Side-chain swaps in a nanobody against UPF0102 protein ENL50_10965

The starting design is a 117-residue nanobody that sets its three binding loops, CDR1 to CDR3, against a helix, nearby strands and the C-terminal tail of its target, the UPF0102 protein ENL50_10965 from a Deltaproteobacteria bacterium. All structures and binding effects here are computed, not measured.

Target: MFFKQKLGEKGEKLARGYLRKKGYRILEERYRTRFGELDLICREGKTIIFVEVRARKLEDGIKVEESIRDRKIEHLVKSAQVWLGRKRLKGFKLRFDLISVNFAIHPPELVHYPGWIQSHLDL

Starting design: QVQLQESGGGLVEAGGSLRLSCLGSGLVSGLLLMGWFRQAPGKEREFVASILWVVGSANYADSVKGRFTISRDNAKNTVYLQMSSLKPEDTAVYYCAGSGLYGGTVWGQGTQVTVSS

Here is the predicted structure of the unmutated complex.
């Protein structure tokens, strides 16, 4: 039953294509840590961008995603710190983005929310 | 919401040491980076040091590297700046800052460090 696992994979594929067209370089996909999994890690210039991809089939408002986001954001922030600690980057800014992909609409609607968390502290 | 309070500033002779503390309160579980900045009279605020809150990796401005050490104690919700080999040029108001889940940067009120010749 390959189709059940593919909604998240389809969403991530669309997100990768969108991000590449925007000029982002994909650094990691599905990076696992003890705190959870980071869907995509990207670079744009001197900014590292951690991207959460949410694929859905229901016409939910953005408020439902915001409710789920609170708990997930804590795990994303912790996981991002694991990746950052291993890379030892200097002079980079950090940003967390959300991409929502709605498969109930044809073609699927992709919405990009830059800057959930945006750090002004340099690495 | 996170609130930050610095302490440990004061007057010290050149070559001396000070340890600054920054106590966080509120919603600290979403912190990504903590750091120290400083602002001397008539100058722009400048980066001093930062630390990844969970894993403890640190970065420093070139001007303080080898003399200052940032650290944190997650259990006490506290970030420290150990300053050694202090110079008159280090005289400034030192600010603790935090970034993470809460959007933007949260700043403490600052603590004065004065290094006399």
């Amino acid at each position: 039953m390959f189709f059940k696992q593919k909604l998240g994979e389809k969403g991530e594929k669309l997100a990768r294509g969108y991000l590449r067209k925007k000029g982002y370089r994909i650094l990691e996909e599905r990076y696992r840590t003890r705190f959870g999994e980071l869907d995509l890690i990207c670079r744009e210039g001197k900014t590292i961008i951690f991207v959460e991809v949410r694929a859905r089939k229901l016409e939910d408002g953005i408020k439902v995603e915001e409710s789920i986001r609170d708990r997930k954001i804590e795990h994303l922030v912790k996981s991002a710190q694991v990746w950052l600690g291993r890379k030892r980057l200097k002079g980079f800014k950090l940003r967390f983005d959300l991409i929502s992909v709605n498969f109930a609409i044809h073609p699927p609607e992709l919405v990009h929310y830059p800057g959930w968390i945006q750090s002004h502290l340099d690495l | 919401q996170v609130q930050l309070q610095e302490s440990g500033g004061g007057l010290v002779e050149a070559g001396g040491s000070l340890r600054l503390s920054c106590l966080g309160s509120g919603l600290v579980s979403g912190l990504l980076l903590m750091g120290w900045f400083r602002q001397a009279p008539g100058k722009e605020r400048e980066f001093v040091a930062s630390i990844l809150w969970v894993v403890g990796s640190a970065n420093y401005a070139d001007s303080v590297k080898g003399r200052f050490t940032i650290s944190r104690d997650n259990a006490k919700n506290t970030v420290y700046l150990q300053m050694s080999s202090l110079k008159p040029e280090d005289t400034a108001v030192y600010y603790c800052a935090g970034s993470g889940l809460y959007g933007g940067t949260v700043w403490g009120q600052g603590t004065q460090v004065t290094v006399s010749s």

Numbering runs sequentially along each chain, without an antibody scheme. Residues belong to the binder unless marked as the target's.

Leu31, Trp53 and Val54 make backbone hydrogen bonds to target Gln81, on the helix, while Leu52 rests against target Leu84. Leu33 and the framework's Phe37 meet target Leu121 in the tail. Each mutant is made from, and compared with, the best design so far, called the template.

1. Is a mutant with phenylalanine in place of Gly30, isoleucine in place of Leu32, tyrosine in place of Ser50 and glycine in place of Leu101 affinity-enhancing, affinity-reducing or neutral? Prediction: Affinity-enhancing, and it becomes the template. Gly30 only grazes target Val77, whereas Phe30 lies against target Ile73, Glu74 and Leu121. Ile32 exchanges target Val77 for Phe96. Tyr50 trades a hydrogen bond to the backbone of target Asp122 for one to that of target Leu89, and meets target Phe92. Gly101 gives up target Ile73. The new rings may bury more surface, but the pose shifts and no single swap can take the credit.

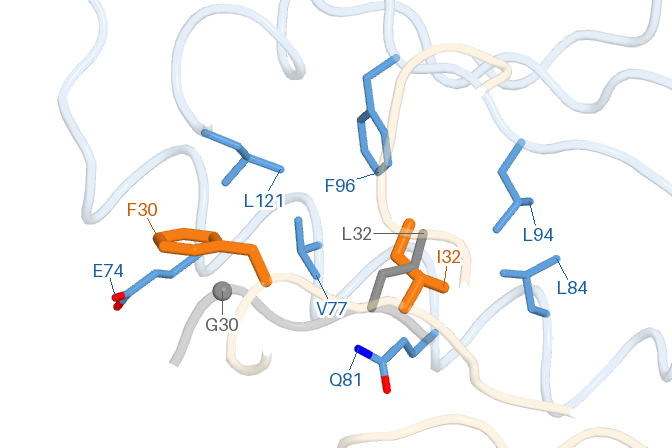
Isoleucine in place of Leu32 and phenylalanine in place of Gly30, with old side chains gray, new ones orange and target residues, including Glu74, Val77 and Phe96, blue. In every panel, a dashed line is a polar contact in that particular model; the text goes by what most predictions agree on, which may be fewer bonds.

2. Could leucine in place of Val54 weaken the interaction? Prediction: Unlikely; it should stay similar, and the template is unchanged. Both residues touch target Lys78 and make a backbone hydrogen bond to target Gln81. Leucine reaches target Phe35 but stops packing against the glutamine, to which Val55 also loses its hydrogen bond. Gains and losses seem to cancel.

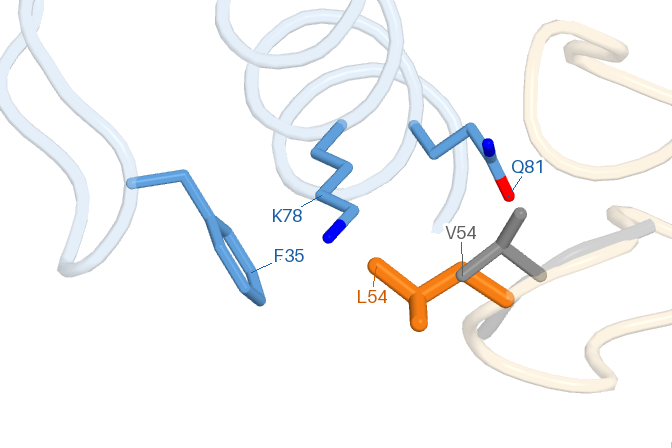
Leucine in place of Val54, beside target Phe35, Lys78 and Gln81.

3. How does a binder with valine in place of Leu31 compare with the template? Prediction: It probably matches the template, so Leu31 stays. Leucine only brushes target Val77 and Gln81, while valine hydrogen-bonds to the latter through its backbone. Neither side chain does much at the interface, which may be why one aliphatic residue can stand in for the other.

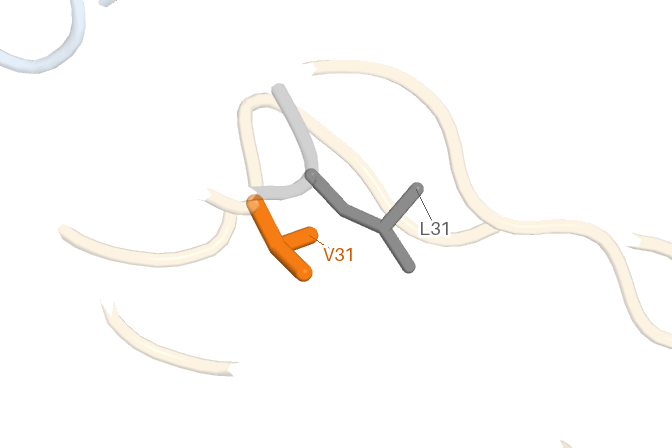
Valine in place of Leu31, with no target residue near enough to be drawn.

4. True or false: methionine in place of Val55 makes a weaker binder? Prediction: True, it becomes weaker, and Val55 stays. Methionine keeps the backbone hydrogen bond and packing with target Gln81, and adds target Val82. These contacts do not explain the loss, though fixing a long, flexible chain in place may carry a cost.

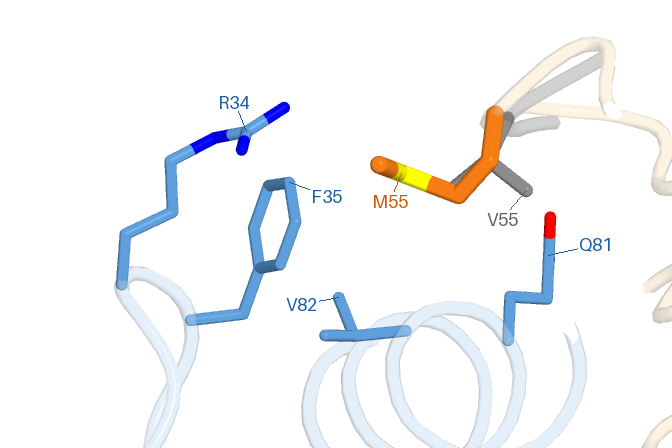
Methionine in place of Val55, near target Arg34, Phe35, Gln81 and Val82.

5. Does aspartate in place of Thr105 enhance affinity, reduce it or leave it alone? Prediction: It enhances affinity, and Asp105 joins the template. Threonine has no lasting contact with the target. Aspartate hydrogen-bonds to target Ser119 and the backbone of target His120 and Leu121, and also packs against the tail. A carboxylate is a good acceptor for hydroxyl and backbone NH groups, so it plausibly fastens this stretch to CDR3.

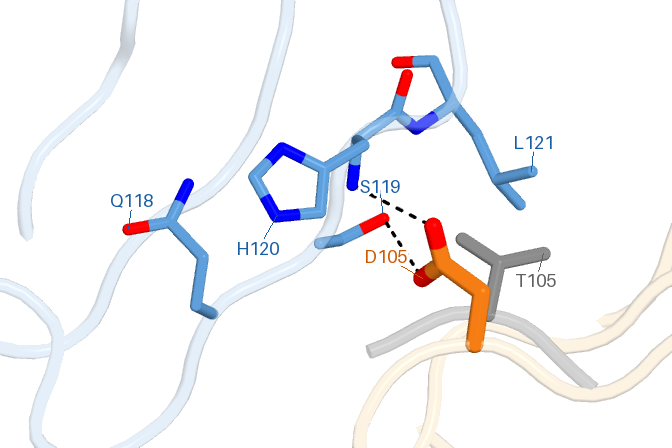
Aspartate in place of Thr105, with the old binder laid onto the new pose beside target Ser119, His120 and Leu121.

6. Could tyrosine in place of Leu33 weaken binding? Prediction: Yes, it likely does, so Leu33 is kept. Leucine touches target Leu123; tyrosine also reaches target Leu94 and Leu121 and hydrogen-bonds to target Ser119. However, Ala97 loses its packing with target Leu121, and Asp105 its hydrogen bond to that residue's backbone. The bulky ring may disturb a tail that is already well seated.

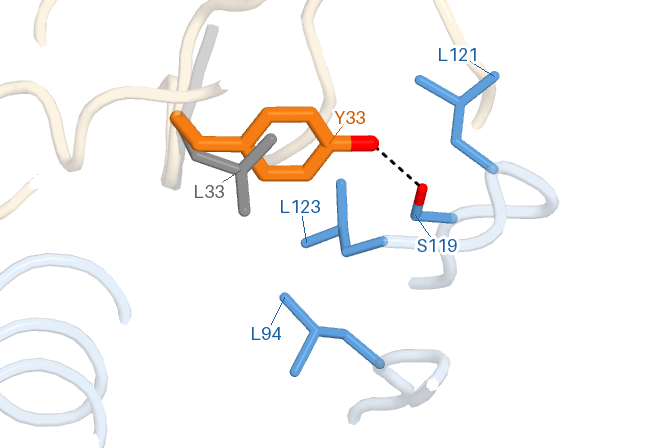
Tyrosine in place of Leu33, among target Leu94, Ser119, Leu121 and Leu123.

7. How does the binder fare with arginine in place of Phe30, leucine in place of Val55, phenylalanine in place of Ser57 and glutamine in place of Gly98? Prediction: It probably falls far below the template and is dropped. In the template, Phe30 covers target Asp70, Ile73 and Glu74, Val55 meets target Gln81 and Val82, and the small Ser57 and Gly98 just skim the surface. The mutant cannot be placed reliably on the target, so its contacts are unknown and no one swap can be blamed.

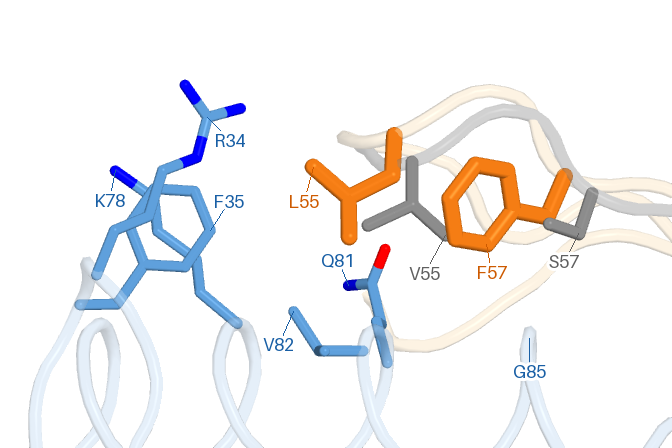
Leucine in place of Val55 and phenylalanine in place of Ser57, with target Gln81, Val82 and Gly85.

8. True or false: proline in place of Leu52 weakens binding? Prediction: True, and by a wide margin, so Leu52 stays. Leucine lies against target Gln81 and Leu84, while the proline mutant has no dependable pose. Proline lacks leucine's reach and restricts the backbone, so it may distort the stretch of CDR2 that hydrogen-bonds to target Gln81.

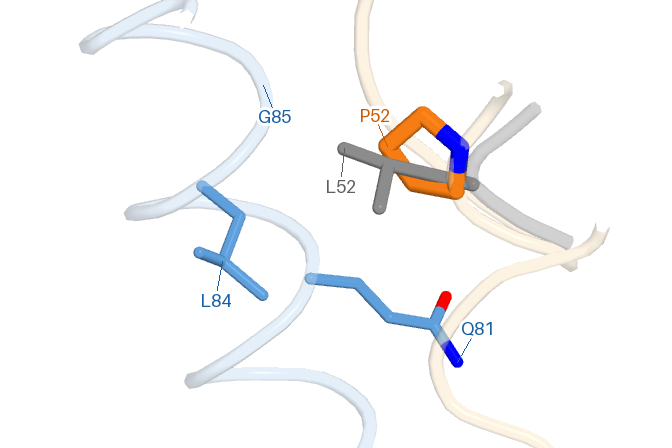
Proline in place of Leu52, with target Gln81, Leu84 and Gly85.

9. Is arginine in place of Tyr102 affinity-enhancing, affinity-reducing or neutral? Prediction: Affinity-enhancing, and Arg102 is carried forward. Tyrosine has no consistent partner on the target, whereas arginine forms a salt bridge with target Asp70. Its long, positively charged side chain appears well suited to this acidic end of the helix, adding a contact without costing another.

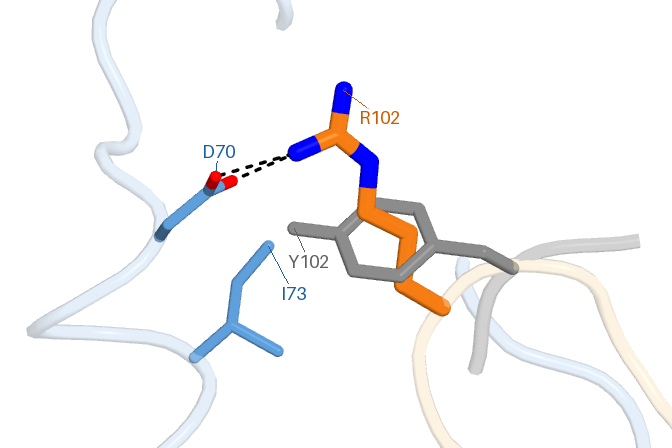
Arginine in place of Tyr102, near target Asp70 and Ile73.

10. Could phenylalanine in place of Leu31, lysine in place of Gly100, phenylalanine in place of Gly101 and alanine in place of Asp105 weaken the interaction? Prediction: Yes, together they likely do, and the template stands. Phe101 gains packing against target Ile73, Val77 and Ile117, but Lys100 hardly engages and Phe31 loses the backbone hydrogen bond to target Gln81. Ala105 still touches target Leu121 but makes none of aspartate's hydrogen bonds. The lost polar contacts may outweigh the new packing, though the four effects cannot be separated.

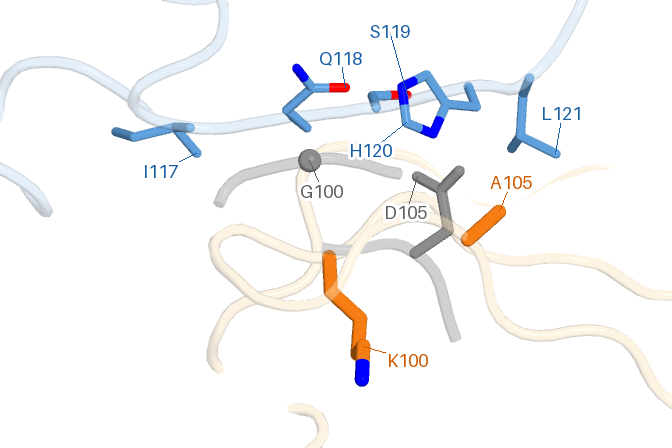
Alanine in place of Asp105 and lysine in place of Gly100, along target Ile117 to Leu121.

11. How does isoleucine in place of Leu52 affect the binder? Prediction: It probably underperforms the template, which keeps Leu52. Isoleucine still touches target Gln81 but loses target Leu84, and both Ile32 and Val55 lose their backbone hydrogen bonds to that glutamine. Branching closer to the backbone seems to spoil the fit, even though size and hydrophobic character are preserved.

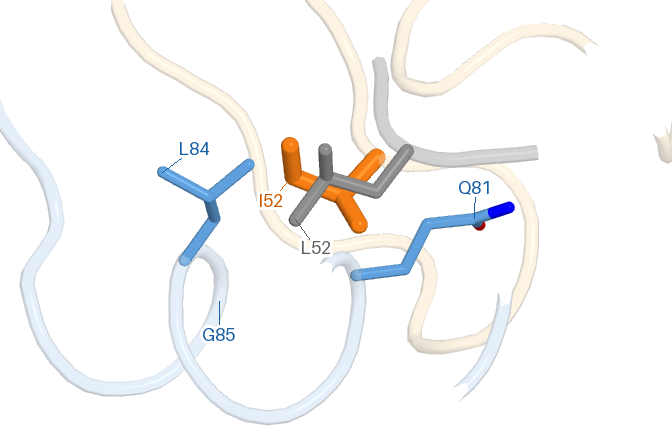
Isoleucine in place of Leu52, beside target Gln81, Leu84 and Gly85.

12. True or false: asparagine in place of Val55 makes a weaker binder? Prediction: True, it becomes far weaker and is set aside. Valine sits against target Gln81 and Val82, but the mutant yields no trustworthy pose to compare. One possibility is that a polar amide is costly to bury where a compact hydrophobic side chain fits.

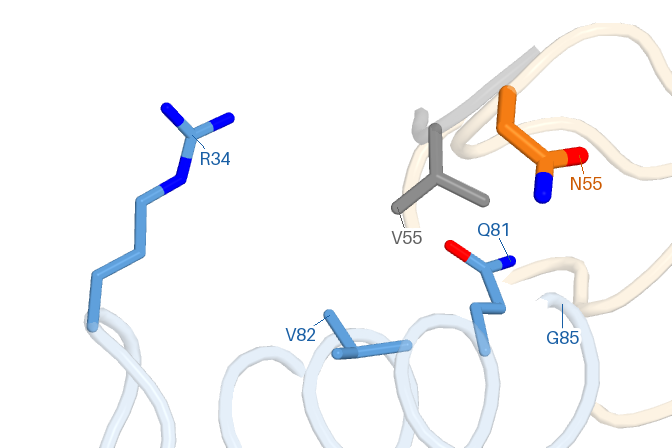
Asparagine in place of Val55, with target Arg34, Gln81, Val82 and Gly85.

13. Does histidine in place of Leu31 enhance affinity, reduce it or leave it alone? Prediction: It reduces affinity sharply, so Leu31 remains. The backbone hydrogen bond to target Gln81 survives, and the losses appear elsewhere: Phe30 parts from target Ile73, Phe47 from target Leu123 and Tyr50 from target Phe92. Since valine is tolerated here, an aliphatic residue may support the shape of CDR1 in a way that a polar ring cannot.

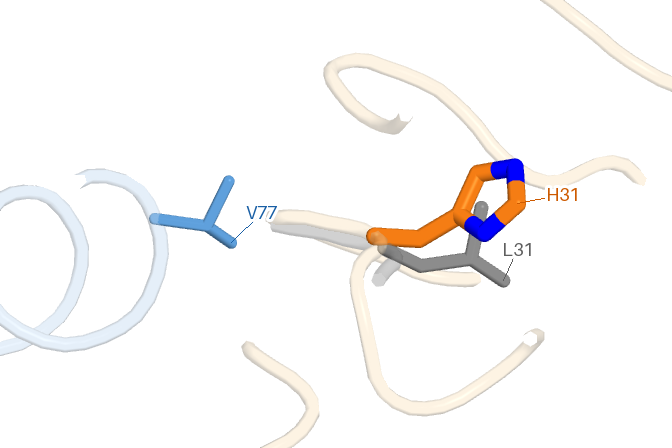
Histidine in place of Leu31, near target Val77.

14. Could arginine in place of Phe30, alanine in place of Leu33, threonine in place of Val55 and alanine in place of Ser57 weaken binding? Prediction: Yes, likely by a great deal, and none is kept. Arg30 forms a salt bridge with target Asp70 but abandons target Ile73 and Glu74. Ala33 scarcely reaches target Leu123, Thr55 keeps target Val82 but loses Gln81, and Ala57 stays as peripheral as serine. One new charge pair apparently cannot repay the combined losses.

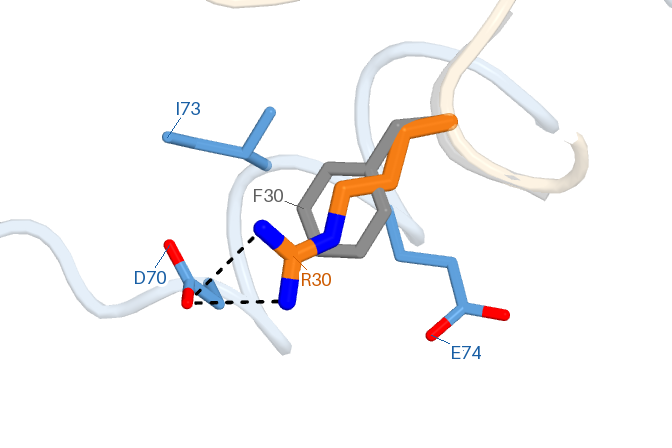
Arginine in place of Phe30, beside target Asp70, Ile73 and Glu74.

15. How does tyrosine in place of Leu33 fare now that the template carries Arg102? Prediction: It probably underperforms badly, and Leu33 again stays. Tyrosine once more adds target Leu94 and Leu121 to the contact with target Leu123. Meanwhile Ile32 loses its hydrogen bond to target Gln81, Tyr50 leaves target Phe92 and Ala97 leaves target Leu121. In both settings the ring seems to gain contacts at its neighbours' expense.

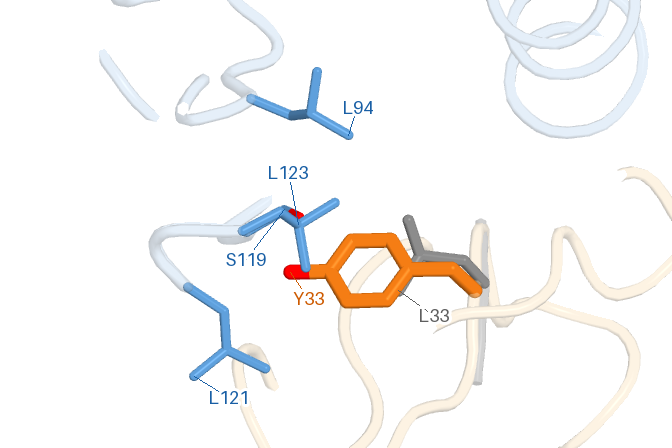
Tyrosine in place of Leu33, with target Leu94, Ser119, Leu121 and Leu123.

16. True or false: threonine in place of Gly100 weakens binding? Prediction: False, binding becomes stronger, and Thr100 enters the template. Glycine grazes target Ile117 and Ser119, and threonine only the former, while Ile32 loses target Leu94 and Ser99 loses target Leu121. The contacts do not account for the gain. Replacing a flexible glycine may steady CDR3.

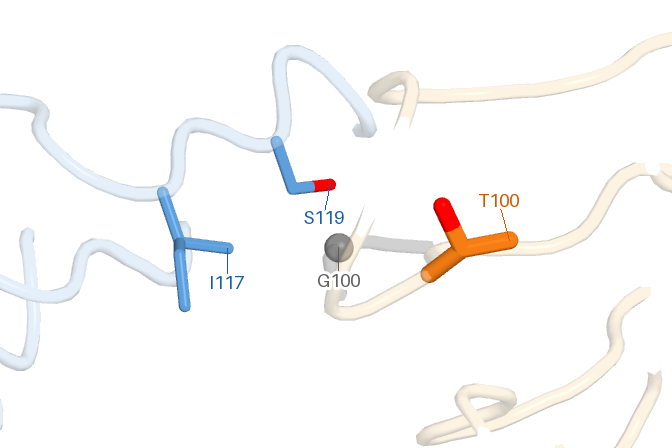
Threonine in place of Gly100, near target Ile117 and Ser119.

17. Is a mutant with arginine in place of Ser29, leucine in place of Ile32, isoleucine in place of Val55 and asparagine in place of Gly98 affinity-enhancing, affinity-reducing or neutral? Prediction: Neutral, so the template stands. Arg29 replaces a hydrogen bond to target Glu74 with salt bridges to target Asp70 and Glu74. Leu32 packs against target Gln81 and Leu94 instead of Phe96, while Ile55 and Asn98 repeat the old contacts. The salt bridges may add little when exposed to water, or another swap may offset them.

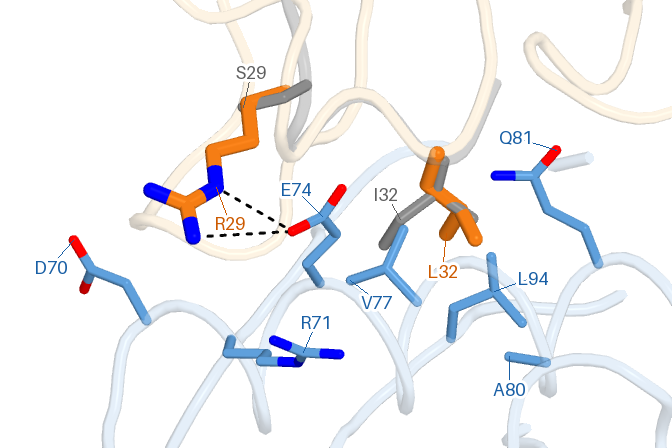
Leucine in place of Ile32 and arginine in place of Ser29, with target Asp70, Glu74, Val77, Gln81 and Leu94.

18. Could isoleucine in place of Leu52 weaken the interaction now that Thr100 is present? Prediction: Yes, it likely weakens it greatly, and Leu52 is retained. Contact with target Leu84 again disappears, as does the hydrogen bond from Ile32 to target Gln81. Val54 also comes away from target Phe35 and Lys78. The repeated loss suggests that leucine's shape helps seat both loops on the helix.

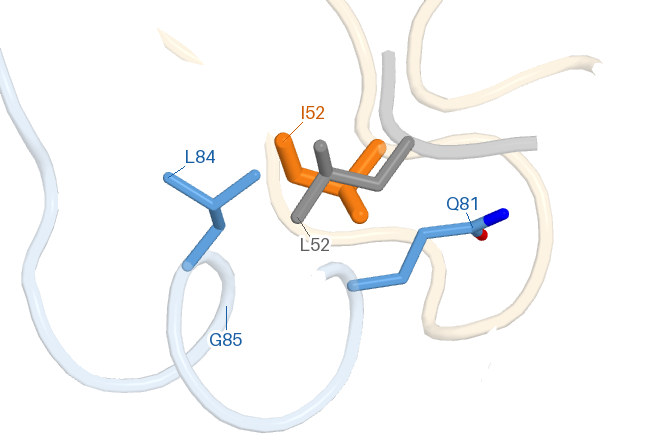
Isoleucine in place of Leu52, with target Gln81, Leu84 and Gly85.

The best design overall is mutant 16, which has a confidently modelled interface and is predicted to bind far better than the starting design. It carries Phe30, Ile32, Tyr50, Thr100, Gly101, Arg102 and Asp105.

Final design: QVQLQESGGGLVEAGGSLRLSCLGSGLVSFLILMGWFRQAPGKEREFVAYILWVVGSANYADSVKGRFTISRDNAKNTVYLQMSSLKPEDTAVYYCAGSTGRGGDVWGQGTQVTVSS

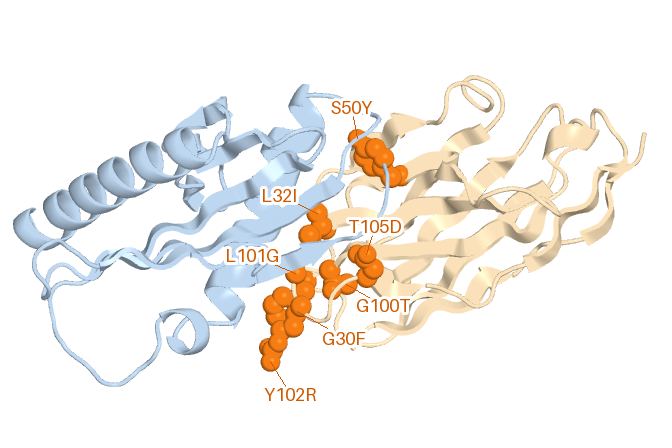
The whole final complex, with the target pale blue, the binder pale orange and side chains that differ from the start as orange spheres.

What does this target want from a binder? The predictions favor a cluster of backbone hydrogen bonds to target Gln81, from binder positions 31, 32 and 53 to 55, supported by well-fitting aliphatic side chains. That means leucine at 52, leucine or valine at 31 and 54, and valine at 55, where isoleucine passes within a combined swap.

Around this centre, they favor arginine at 102 for target Asp70, aspartate at 105 for target Ser119 to Leu121, and leucine at 33 for target Leu123. Aromatic rings at 30 and 50 cover target Ile73 and Phe92 respectively, though their benefit is seen only as part of a group. Threonine at 100 helps with almost no contact.

The swaps to avoid are proline or isoleucine at 52, methionine or asparagine at 55, histidine at 31 and tyrosine at 33. The single swaps that improve predicted binding all fall at CDR3 positions that previously had little or no hold on the target, whereas extra bulk at positions already engaged brings no gain.